The binder covers a mostly helical surface of a bacterial ribbon-helix-helix protein (a CopG domain-containing protein), together with part of its C-terminal tail. Acidic and hydrophobic side chains lie side by side on this surface. All structures and binding effects described here are predicted by computation, and none is measured.

Target sequence: MTLTIDIAPELESQIRDRAAQQGLDLPEYVVRALREHLSQTESRGPPHLAKAEARLLQEINVGPPEEVWHRYRALIQKRQAEMLAEAEQAELIAISDLLEELNARRLERLAELARMRNTSLTAVMEQLGIKAPPHA

Starting nanobody sequence: EVQLVESGGGVVQPGRSLRLSCAASGFTIGDYPSHWVRQAPGKGLEWIGNILYRGSLKYNPSLKSLVTISRDDSTNTLYLQMNSLRAEDTAIYYCARNFNLYLLDAYWGKGTLVTVSS

In silico complex, binder last:
């Protein structure tokens, strides 16, 4: 399929120079440049928005450290067995506060990403493989 | 039996305020993080905010200026105050015990419908 477009002489000159630098003939360079641009457009915006989304994704993927999970589970088992010491109760409260803080932070970042992608929280969570709490 | 029952929904004019309630039974509401979540017709969920069992608050940044969450331990009730209501605030509003994306053990209420219409 052939497309015909009018371009300014300055742009034509730049395209010819870039194609020559890469050892490509003009049509081949143009097709490559368009594919590259369309690939960037599939990231849903200009490059600085893609950087903002990458930062949000990094923050969304920050989970509790593995040692925090191990300790949390151990303290929960002790509480269920009614063997939790007073210091361990204070520790469980502190870990629970940390986990809820991380959860709220994650929800804040997911809400911002949903806004940027013009979609719902649920859709973003599905796109990222994050399970929602079941709705009974 | 654990139950969460939302109330206070209904039809309200734009620019007005509305307070929703969530009555908890079968557990002490102050012993768990409590959340408000909403779902507009035909859309996915939106998280509004939470209150931790120690009373500290977090809000969705997009809603922070419009909403206030509070809890009354003496009546075992969670509240959502919404101000300057807009048509886009039309949704079913749910309270949830422990709406947590890491633990996945939330318990939801049945919801109350708020319709913002002239």
């Amino acid at each position: 399929m052939t497309l015909t477009i009018d371009i300014a002489p300055e742009l034509e000159s730049q395209i010819r120079d870039r194609a020559a630098q890469q050892g490509l003939d003009l049509p081949e360079y143009v097709v490559r440049a368009l594919r590259e641009h369309l690939s960037q457009t599939e990231s849903r915006g200009p490059p600085h928005l893609a950087k903002a989304e990458a930062r949000l994704l990094q923050e969304i993927n920050v989970g509790p450290p593995e040692e925090v999970w191990h300790r949390y589970r151990a303290l929960i088992q002790k509480r269920q067995a009614e063997m939790l010491a007073e210091a361990e109760q204070a520790e469980l409260i502190a870990i629970s506060d940390l986990l809820e803080e991380l959860n709220a932070r994650r929800l804040e970042r997911l809400a911002e990403l949903a806004r940027m992608r013009n979609t719902s929280l649920t859709a973003v969570m599905e796109q990222l493989g994050i399970k929602a709490p079941p709705h009974a | 039996e654990v139950q969460l029952v939302e109330s206070g929904g209904g039809v309200v004019q734009p620019g007005r305020s509305l307070r929703l309630s969530c009555a908890a039974s079968g557990f002490t509401i102050g012993d768990y993080p409590s959340h408000w979540v909403r779902q507009a017709p035909g859309k996915g969920l939106e998280w509004i905010g939470n209150i931790l069992y120690r009373g500290s608050l977090k809000y969705n940044p997009s809603l922070k200026s419009l909403v206030t969450i509070s809890r009354d331990d003496s009546t075992n009730t969670l509240y959502l105050q919404m101000n300057s209501l807009r048509a886009e605030d039309t949704a079913i509003y749910y309270c949830a015990r422990n709406f947590n994306l890491y633990l996945l053990d939330a318990y939801w209420g049945k919801g109350t419908l708020v319709t913002v219409s002239s």

Residues are numbered sequentially along each chain, not by an antibody scheme. In the starting model, the binder's CDR1 and CDR2 loops face the helix carrying target Asp97 and Glu100, while CDR3 spreads from target Trp69 across Asn103 to Pro133. In the binder's framework, Trp47 rests on the helix and Trp108 meets the tail. Each candidate is built on and compared with the parent, the best design so far, which is initially this starting sequence.

## Candidate 1: A106M

A106M is predicted to be strongly deleterious. In the parent, CDR3 Ala106 rests against Pro133 in the target's tail, whereas the methionine variant has no reliably modelled binding position. The likely inference is that the space beside the proline accommodates a methyl group but not a long side chain.

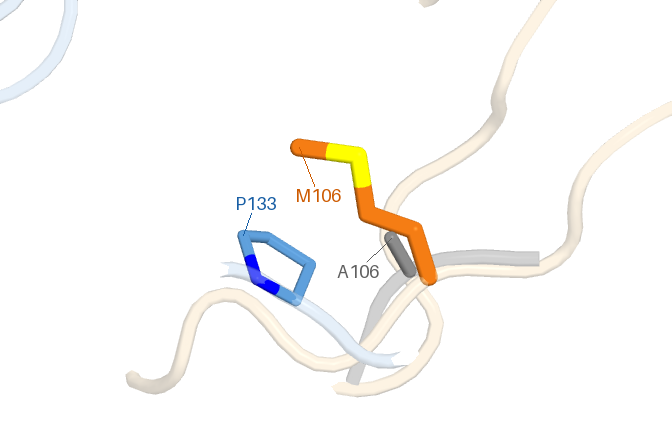
A106M beside target Pro133, with the variant overlaid on the parent's pose; the old side chain is gray, the new one orange and the target blue. Only one of the repeated predictions is pictured each time, with dashes for its possible hydrogen bonds; the discussion ignores those that don't recur across predictions.

## Candidate 2: L104I

With L104I, computed binding goes down. CDR3 Leu104 lies against target Lys131 and Pro133, and the placement of the isoleucine variant is uncertain. The two side chains match in size and are both hydrophobic, so shape is the probable cause: isoleucine branches next to the backbone and may fit the loop or the tail less well.

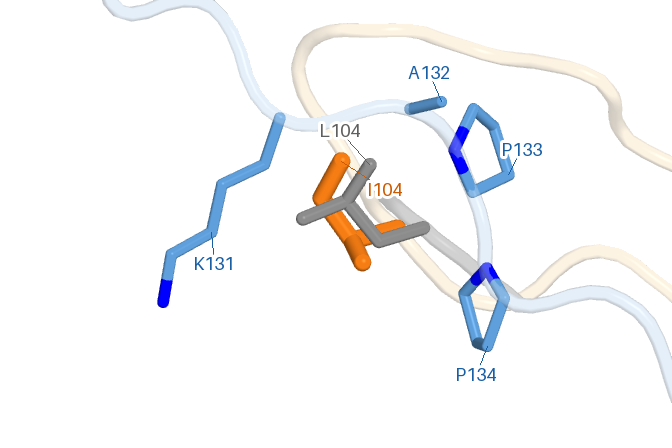
L104I with target Lys131, Ala132, Pro133 and Pro134.

## Candidate 3: L101R

Predicted affinity is much lower for L101R. CDR3 Leu101 sits among target Leu107, Met125 and Pro133, and its backbone hydrogen-bonds to target Asn103. No dependable complex emerges with arginine, presumably because a long, charged side chain is poorly accommodated among these nonpolar neighbours.

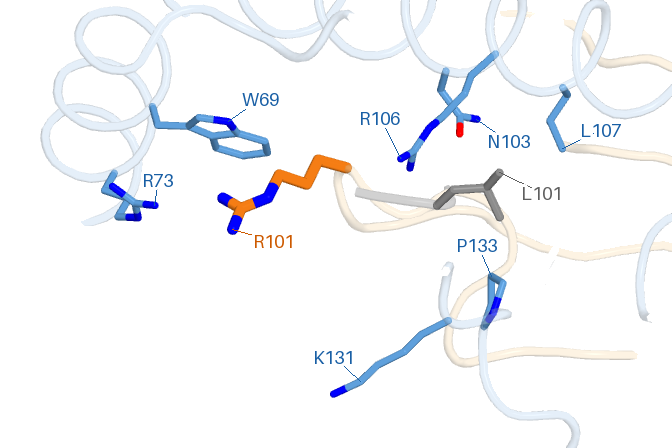
L101R overlaid on the parent's pose, among target residues including Asn103, Arg106, Leu107 and Pro133.

## Candidate 4: A106I

The modelled interface deteriorates sharply with A106I. The binder again loses the small alanine that meets target Pro133, and it cannot be placed with confidence. Flexible methionine and branched isoleucine fare alike, which points to a limit on volume at this position.

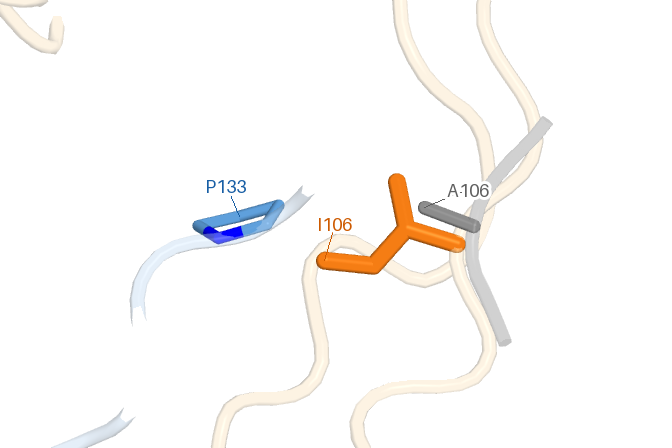
A106I next to target Pro133.

## Candidate 5: Y102S

Y102S sends computed binding down steeply. CDR3 Tyr102 touches target Pro64, Trp69, Leu102, Asn103 and Arg106, and forms a hydrogen bond with the backbone of target Val62. The serine variant's model is too uncertain to supply contacts, but so short a side chain is unlikely to span the surface that the ring covers.

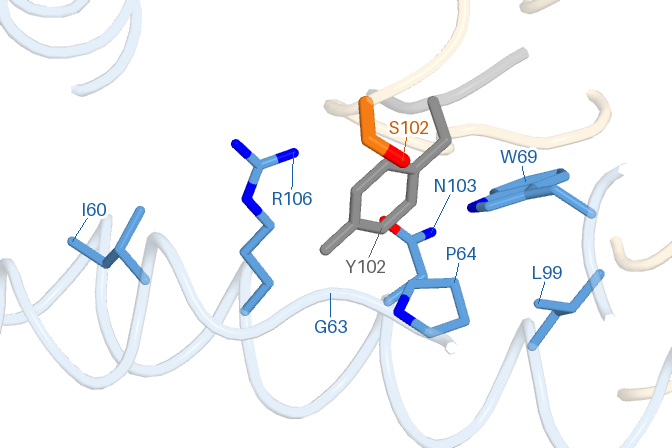
Y102S with nearby target residues, including Pro64, Trp69, Asn103 and Arg106.

## Candidate 6: Y102D

Y102D is predicted to be deleterious. The binder gives up the ring that lies against target Pro64 and Trp69, and no trustworthy bound arrangement results. Aspartate could in principle pair with target Arg106, but any such attraction appears insufficient to replace the aromatic packing.

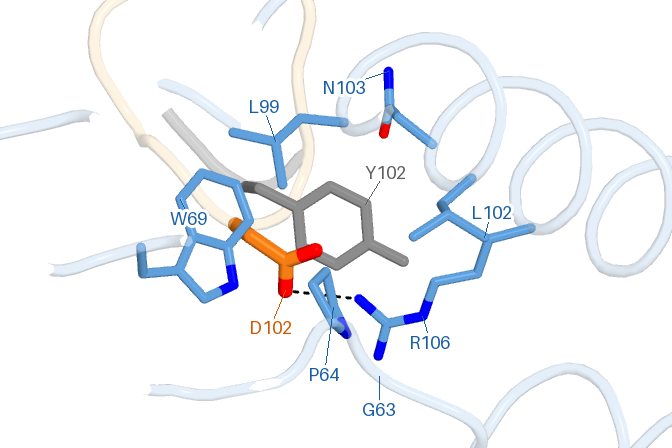
Y102D near target Pro64, Trp69, Leu102, Asn103 and Arg106.

## Candidate 7: F99S

For F99S, predicted affinity is far lower. CDR3 Phe99 bridges target Leu107 on the helix and Pro133 on the tail, while its backbone hydrogen-bonds to target Asn103. The serine variant has no well-defined pose. Serine retains the same backbone groups, so loss of the ring is the more plausible cause.

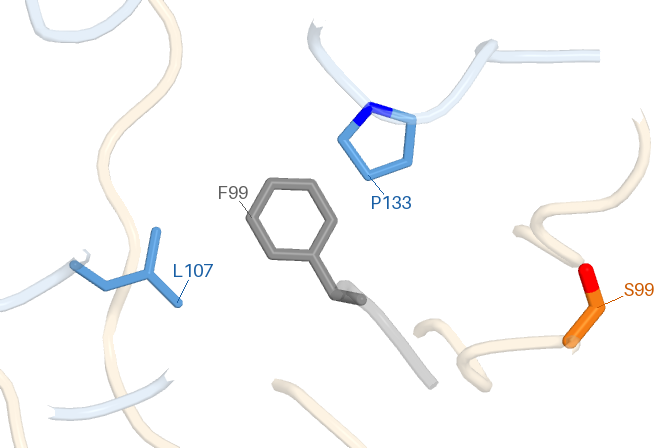
F99S superimposed on the parent's pose, with target Leu107 and Pro133.

## Candidate 8: L104M

L104M is predicted to be neutral, and the parent is retained. Methionine preserves the CDR3 leucine's contacts with target Lys131 and Pro133 and adds target Ala132. Elsewhere, binder Arg54 loses its salt bridge to target Asp97. Unlike isoleucine, methionine has no branch next to the backbone, which may be why it is tolerated.

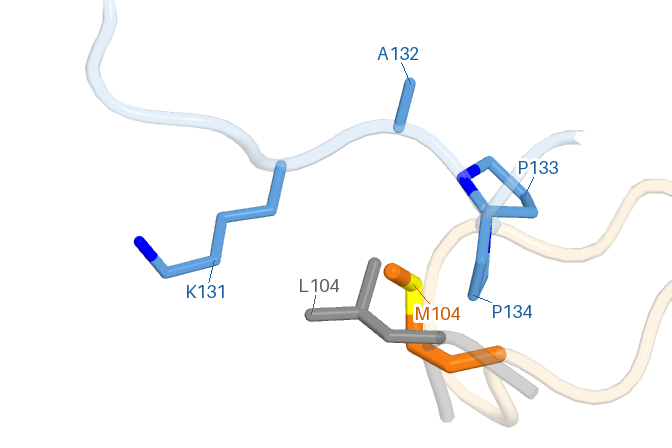
L104M alongside target Lys131, Ala132, Pro133 and Pro134.

## Candidate 9: L101S

The modelled interface deteriorates with L101S. Serine is probably too small and polar to replace the binder's leucine against target Leu107, Met125 and Pro133, although the variant's own contacts cannot be assigned reliably. Together with the arginine result, this suggests that the site needs a hydrophobic occupant.

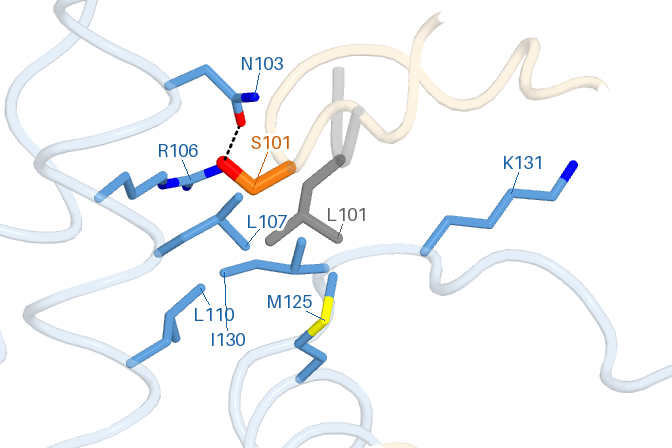
L101S among target residues including Asn103, Leu107, Leu110, Met125 and Ile130.

## Candidate 10: P33A

P33A is predicted to be beneficial, and this candidate becomes the parent. CDR1 Ala33 touches target Glu100, just as proline does. The new contacts arise elsewhere: binder Leu52 reaches target Glu101, binder Lys58 reaches target Arg105, and binder Leu103 reaches target Leu99. Removing proline's backbone constraint may allow the loops to settle more closely onto the helix.

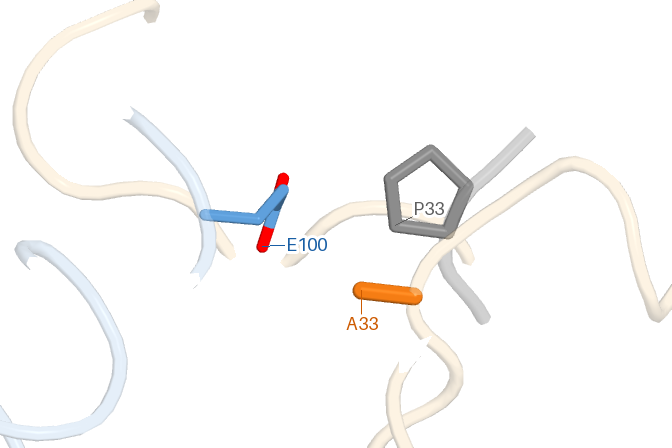
P33A beside target Glu100.

## Candidate 11: Y102L

Computed binding goes down when Y102L is made in the new parent. Leucine keeps the tyrosine's contacts with target Trp69, Leu102, Asn103 and Arg106 but falls short of target Gly63 and Pro64. Binder Leu52 and Leu103 also lose touch with target Glu101 and Leu99, respectively. Hydrophobicity thus seems to supply only part of what this site needs, with the rest depending on the reach of the tyrosine.

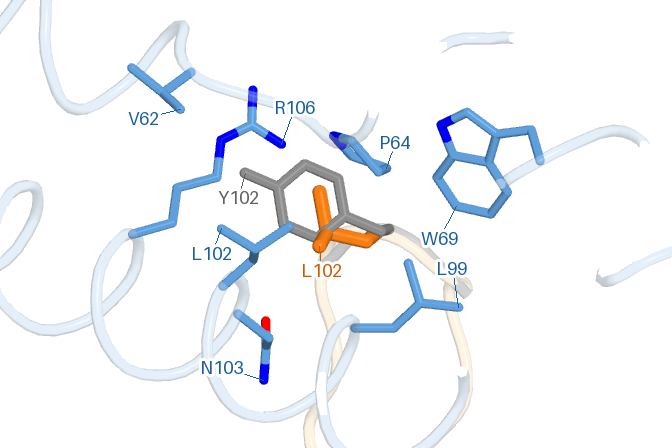
Y102L with surrounding target residues, including Pro64, Trp69, Leu102 and Arg106.

## Candidate 12: Y102D

In the parent carrying Ala33, Y102D is predicted to be strongly deleterious. The tyrosine's broad footprint, from target Gly63 and Pro64 across Trp69 to Arg106, gives way to a complex that cannot be modelled confidently. A short, charged side chain appears unsuitable here in either background.

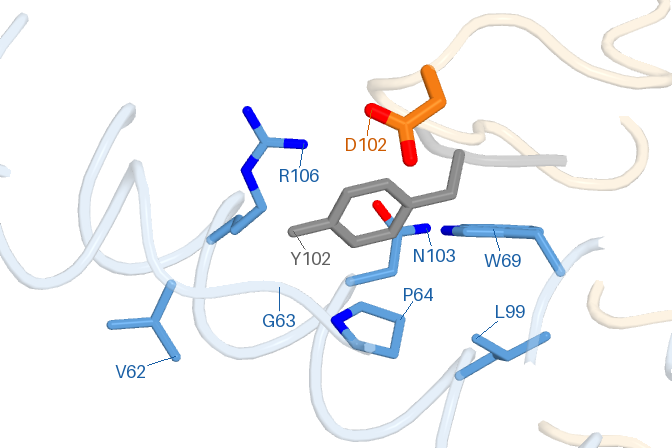
Y102D near target Gly63, Pro64, Trp69, Asn103 and Arg106.

## Candidate 13: A106I

A106I, repeated in the current parent, again gives much lower predicted affinity. Alanine's contact with target Pro133 has no reliable counterpart, since the variant's position is unresolved. Whatever adjustment P33A permits, it apparently creates no extra room at this end of CDR3.

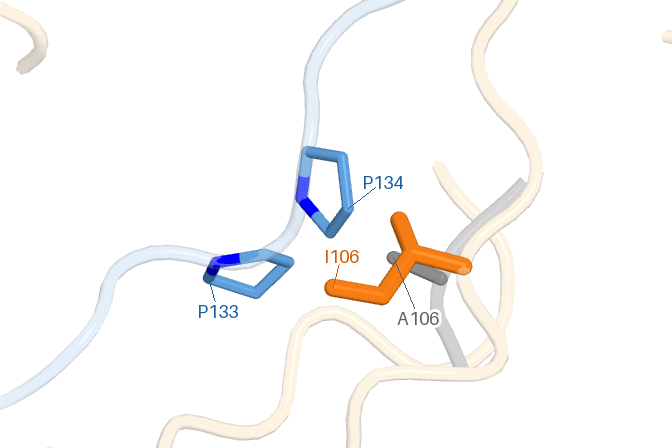
A106I overlaid on the parent's pose, with target Pro133 and Pro134.

## Candidate 14: L103D

With L103D, the modelled interface deteriorates markedly. CDR3 Leu103 nestles against target Trp69, Tyr72 and Leu99, a patch of aromatic and aliphatic side chains. The aspartate variant yields no convincing pose. A carboxylate here would probably have to shed water without gaining a positive partner, while also forfeiting leucine's packing.

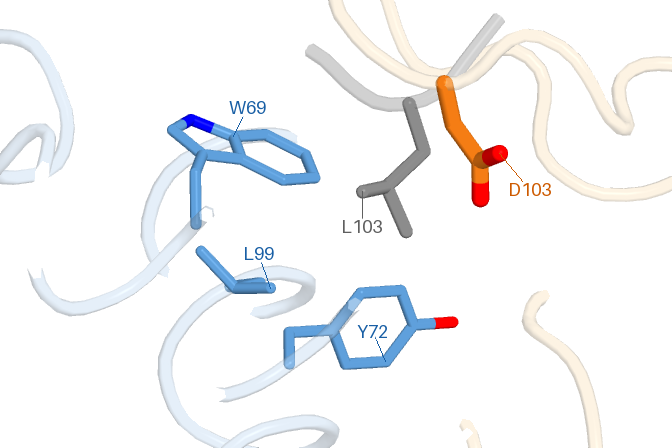
L103D with target Trp69, Tyr72 and Leu99.

## Candidate 15: F99N

F99N brings a large fall in computed binding. In this parent, binder Phe99 contacts target Leu121 as well as Leu107 and Pro133, and keeps its backbone hydrogen bond to target Asn103. Asparagine, like serine, leaves the binding geometry in doubt, consistent with a need for a large nonpolar group between helix and tail.

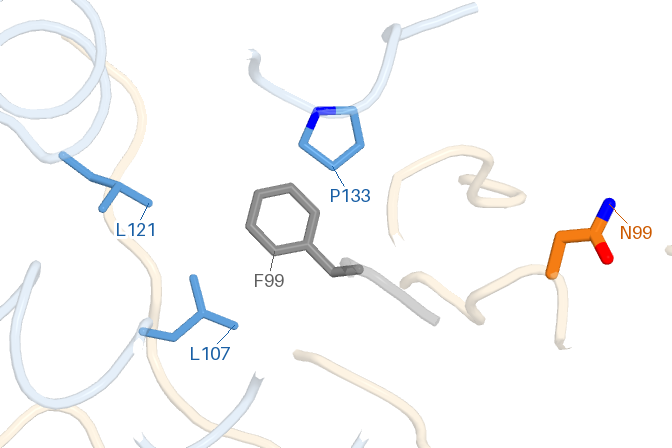
F99N superimposed on the parent's pose, with target Leu107, Leu121 and Pro133.

## Candidate 16: K58Y

Predicted affinity is much higher with K58Y, which is carried forward alongside P33A. CDR2 Lys58 forms a salt bridge with target Glu101 and touches target Ala104 and Arg105, bringing its positive charge close to that of the arginine. Tyrosine instead lies against target Ala104 and Glu108. Relief of charge repulsion and a ring resting on the helix plausibly outweigh the lost salt bridge.

Neighbouring changes may contribute. Binder Tyr53 gains a hydrogen bond to target Asp97, which binder Arg54 now also touches, although binder Leu52 loses contact with target Glu101.

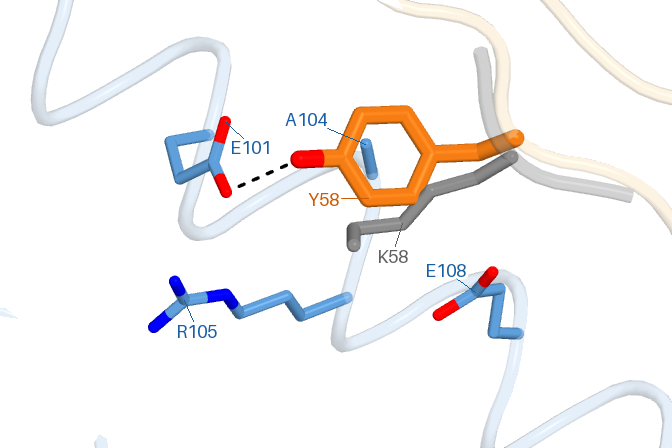
K58Y with target Glu101, Ala104, Arg105 and Glu108.

## Candidate 17: Y53R

The modelled interface improves with Y53R, and the substitution joins the parent. CDR2 Tyr53 touches and hydrogen-bonds to target Asp97, whereas arginine forms a salt bridge with it. Charge complementarity with this acidic stretch of helix is the likely benefit. In the same model, binder Ala33 and Leu52 pick up contacts with target Glu100 and Glu101, respectively, while binder Arg54 no longer touches target Asp97.

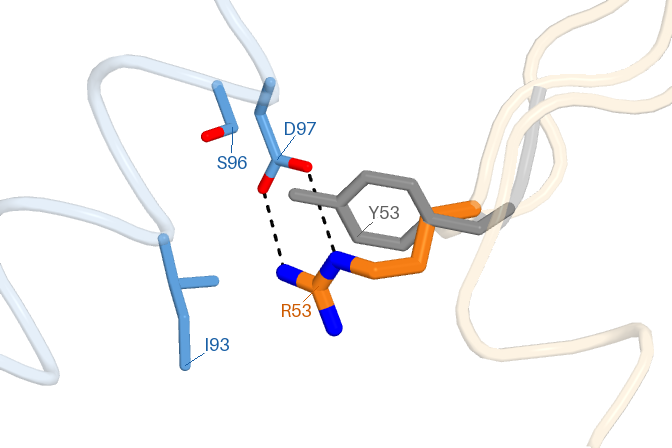
Y53R near target Ile93, Ser96 and Asp97.

## Candidate 18: L104M

L104M leaves computed binding essentially unchanged in this parent too, and is not adopted. Methionine again adds target Ala132 to the leucine's contacts with target Lys131 and Pro133. Touching more of the tail does not by itself bring a predicted advantage.

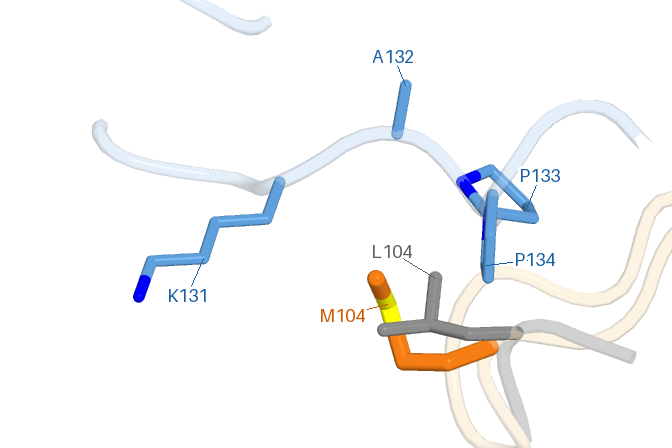
L104M beside the target segment from Lys131 to Pro134.

## The best design and the target's preferences

The best design carries P33A/Y53R/K58Y, and its predicted affinity is far higher than that of the starting nanobody.

Final sequence: EVQLVESGGGVVQPGRSLRLSCAASGFTIGDYASHWVRQAPGKGLEWIGNILRRGSLYYNPSLKSLVTISRDDSTNTLYLQMNSLRAEDTAIYYCARNFNLYLLDAYWGKGTLVTVSS

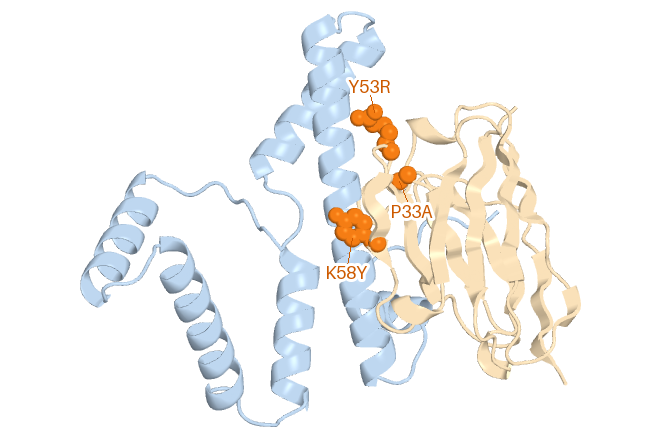
The whole final complex, with the target in pale blue, the binder in pale orange and the side chains that differ from the start as orange spheres.

The predictions favor a hydrophobic CDR3 as the core of the interface. Binder Phe99 and Leu101 supply large nonpolar side chains around target Leu107 and Pro133, and both hydrogen-bond to target Asn103 through their backbones. Binder Tyr102 and Leu103 cover the region around target Trp69, with tyrosine preferred even to leucine at position 102. Every small polar or charged replacement tried at these four positions is predicted to be deleterious.

Along the target's tail, size and shape appear decisive. Binder position 106 favors alanine over the bulkier methionine and isoleucine, while position 104 accepts leucine or methionine but disfavors isoleucine.

Facing the helix, the models prefer alanine to proline at binder position 33, arginine at position 53 opposite target Asp97, and tyrosine at position 58 over target Ala104. Positive charge therefore seems most useful where it meets an acid without a basic target residue alongside. The features to avoid, according to these predictions, are a lysine beside target Arg105, extra bulk at binder position 106, and small polar or charged side chains in place of the CDR3 hydrophobic anchors.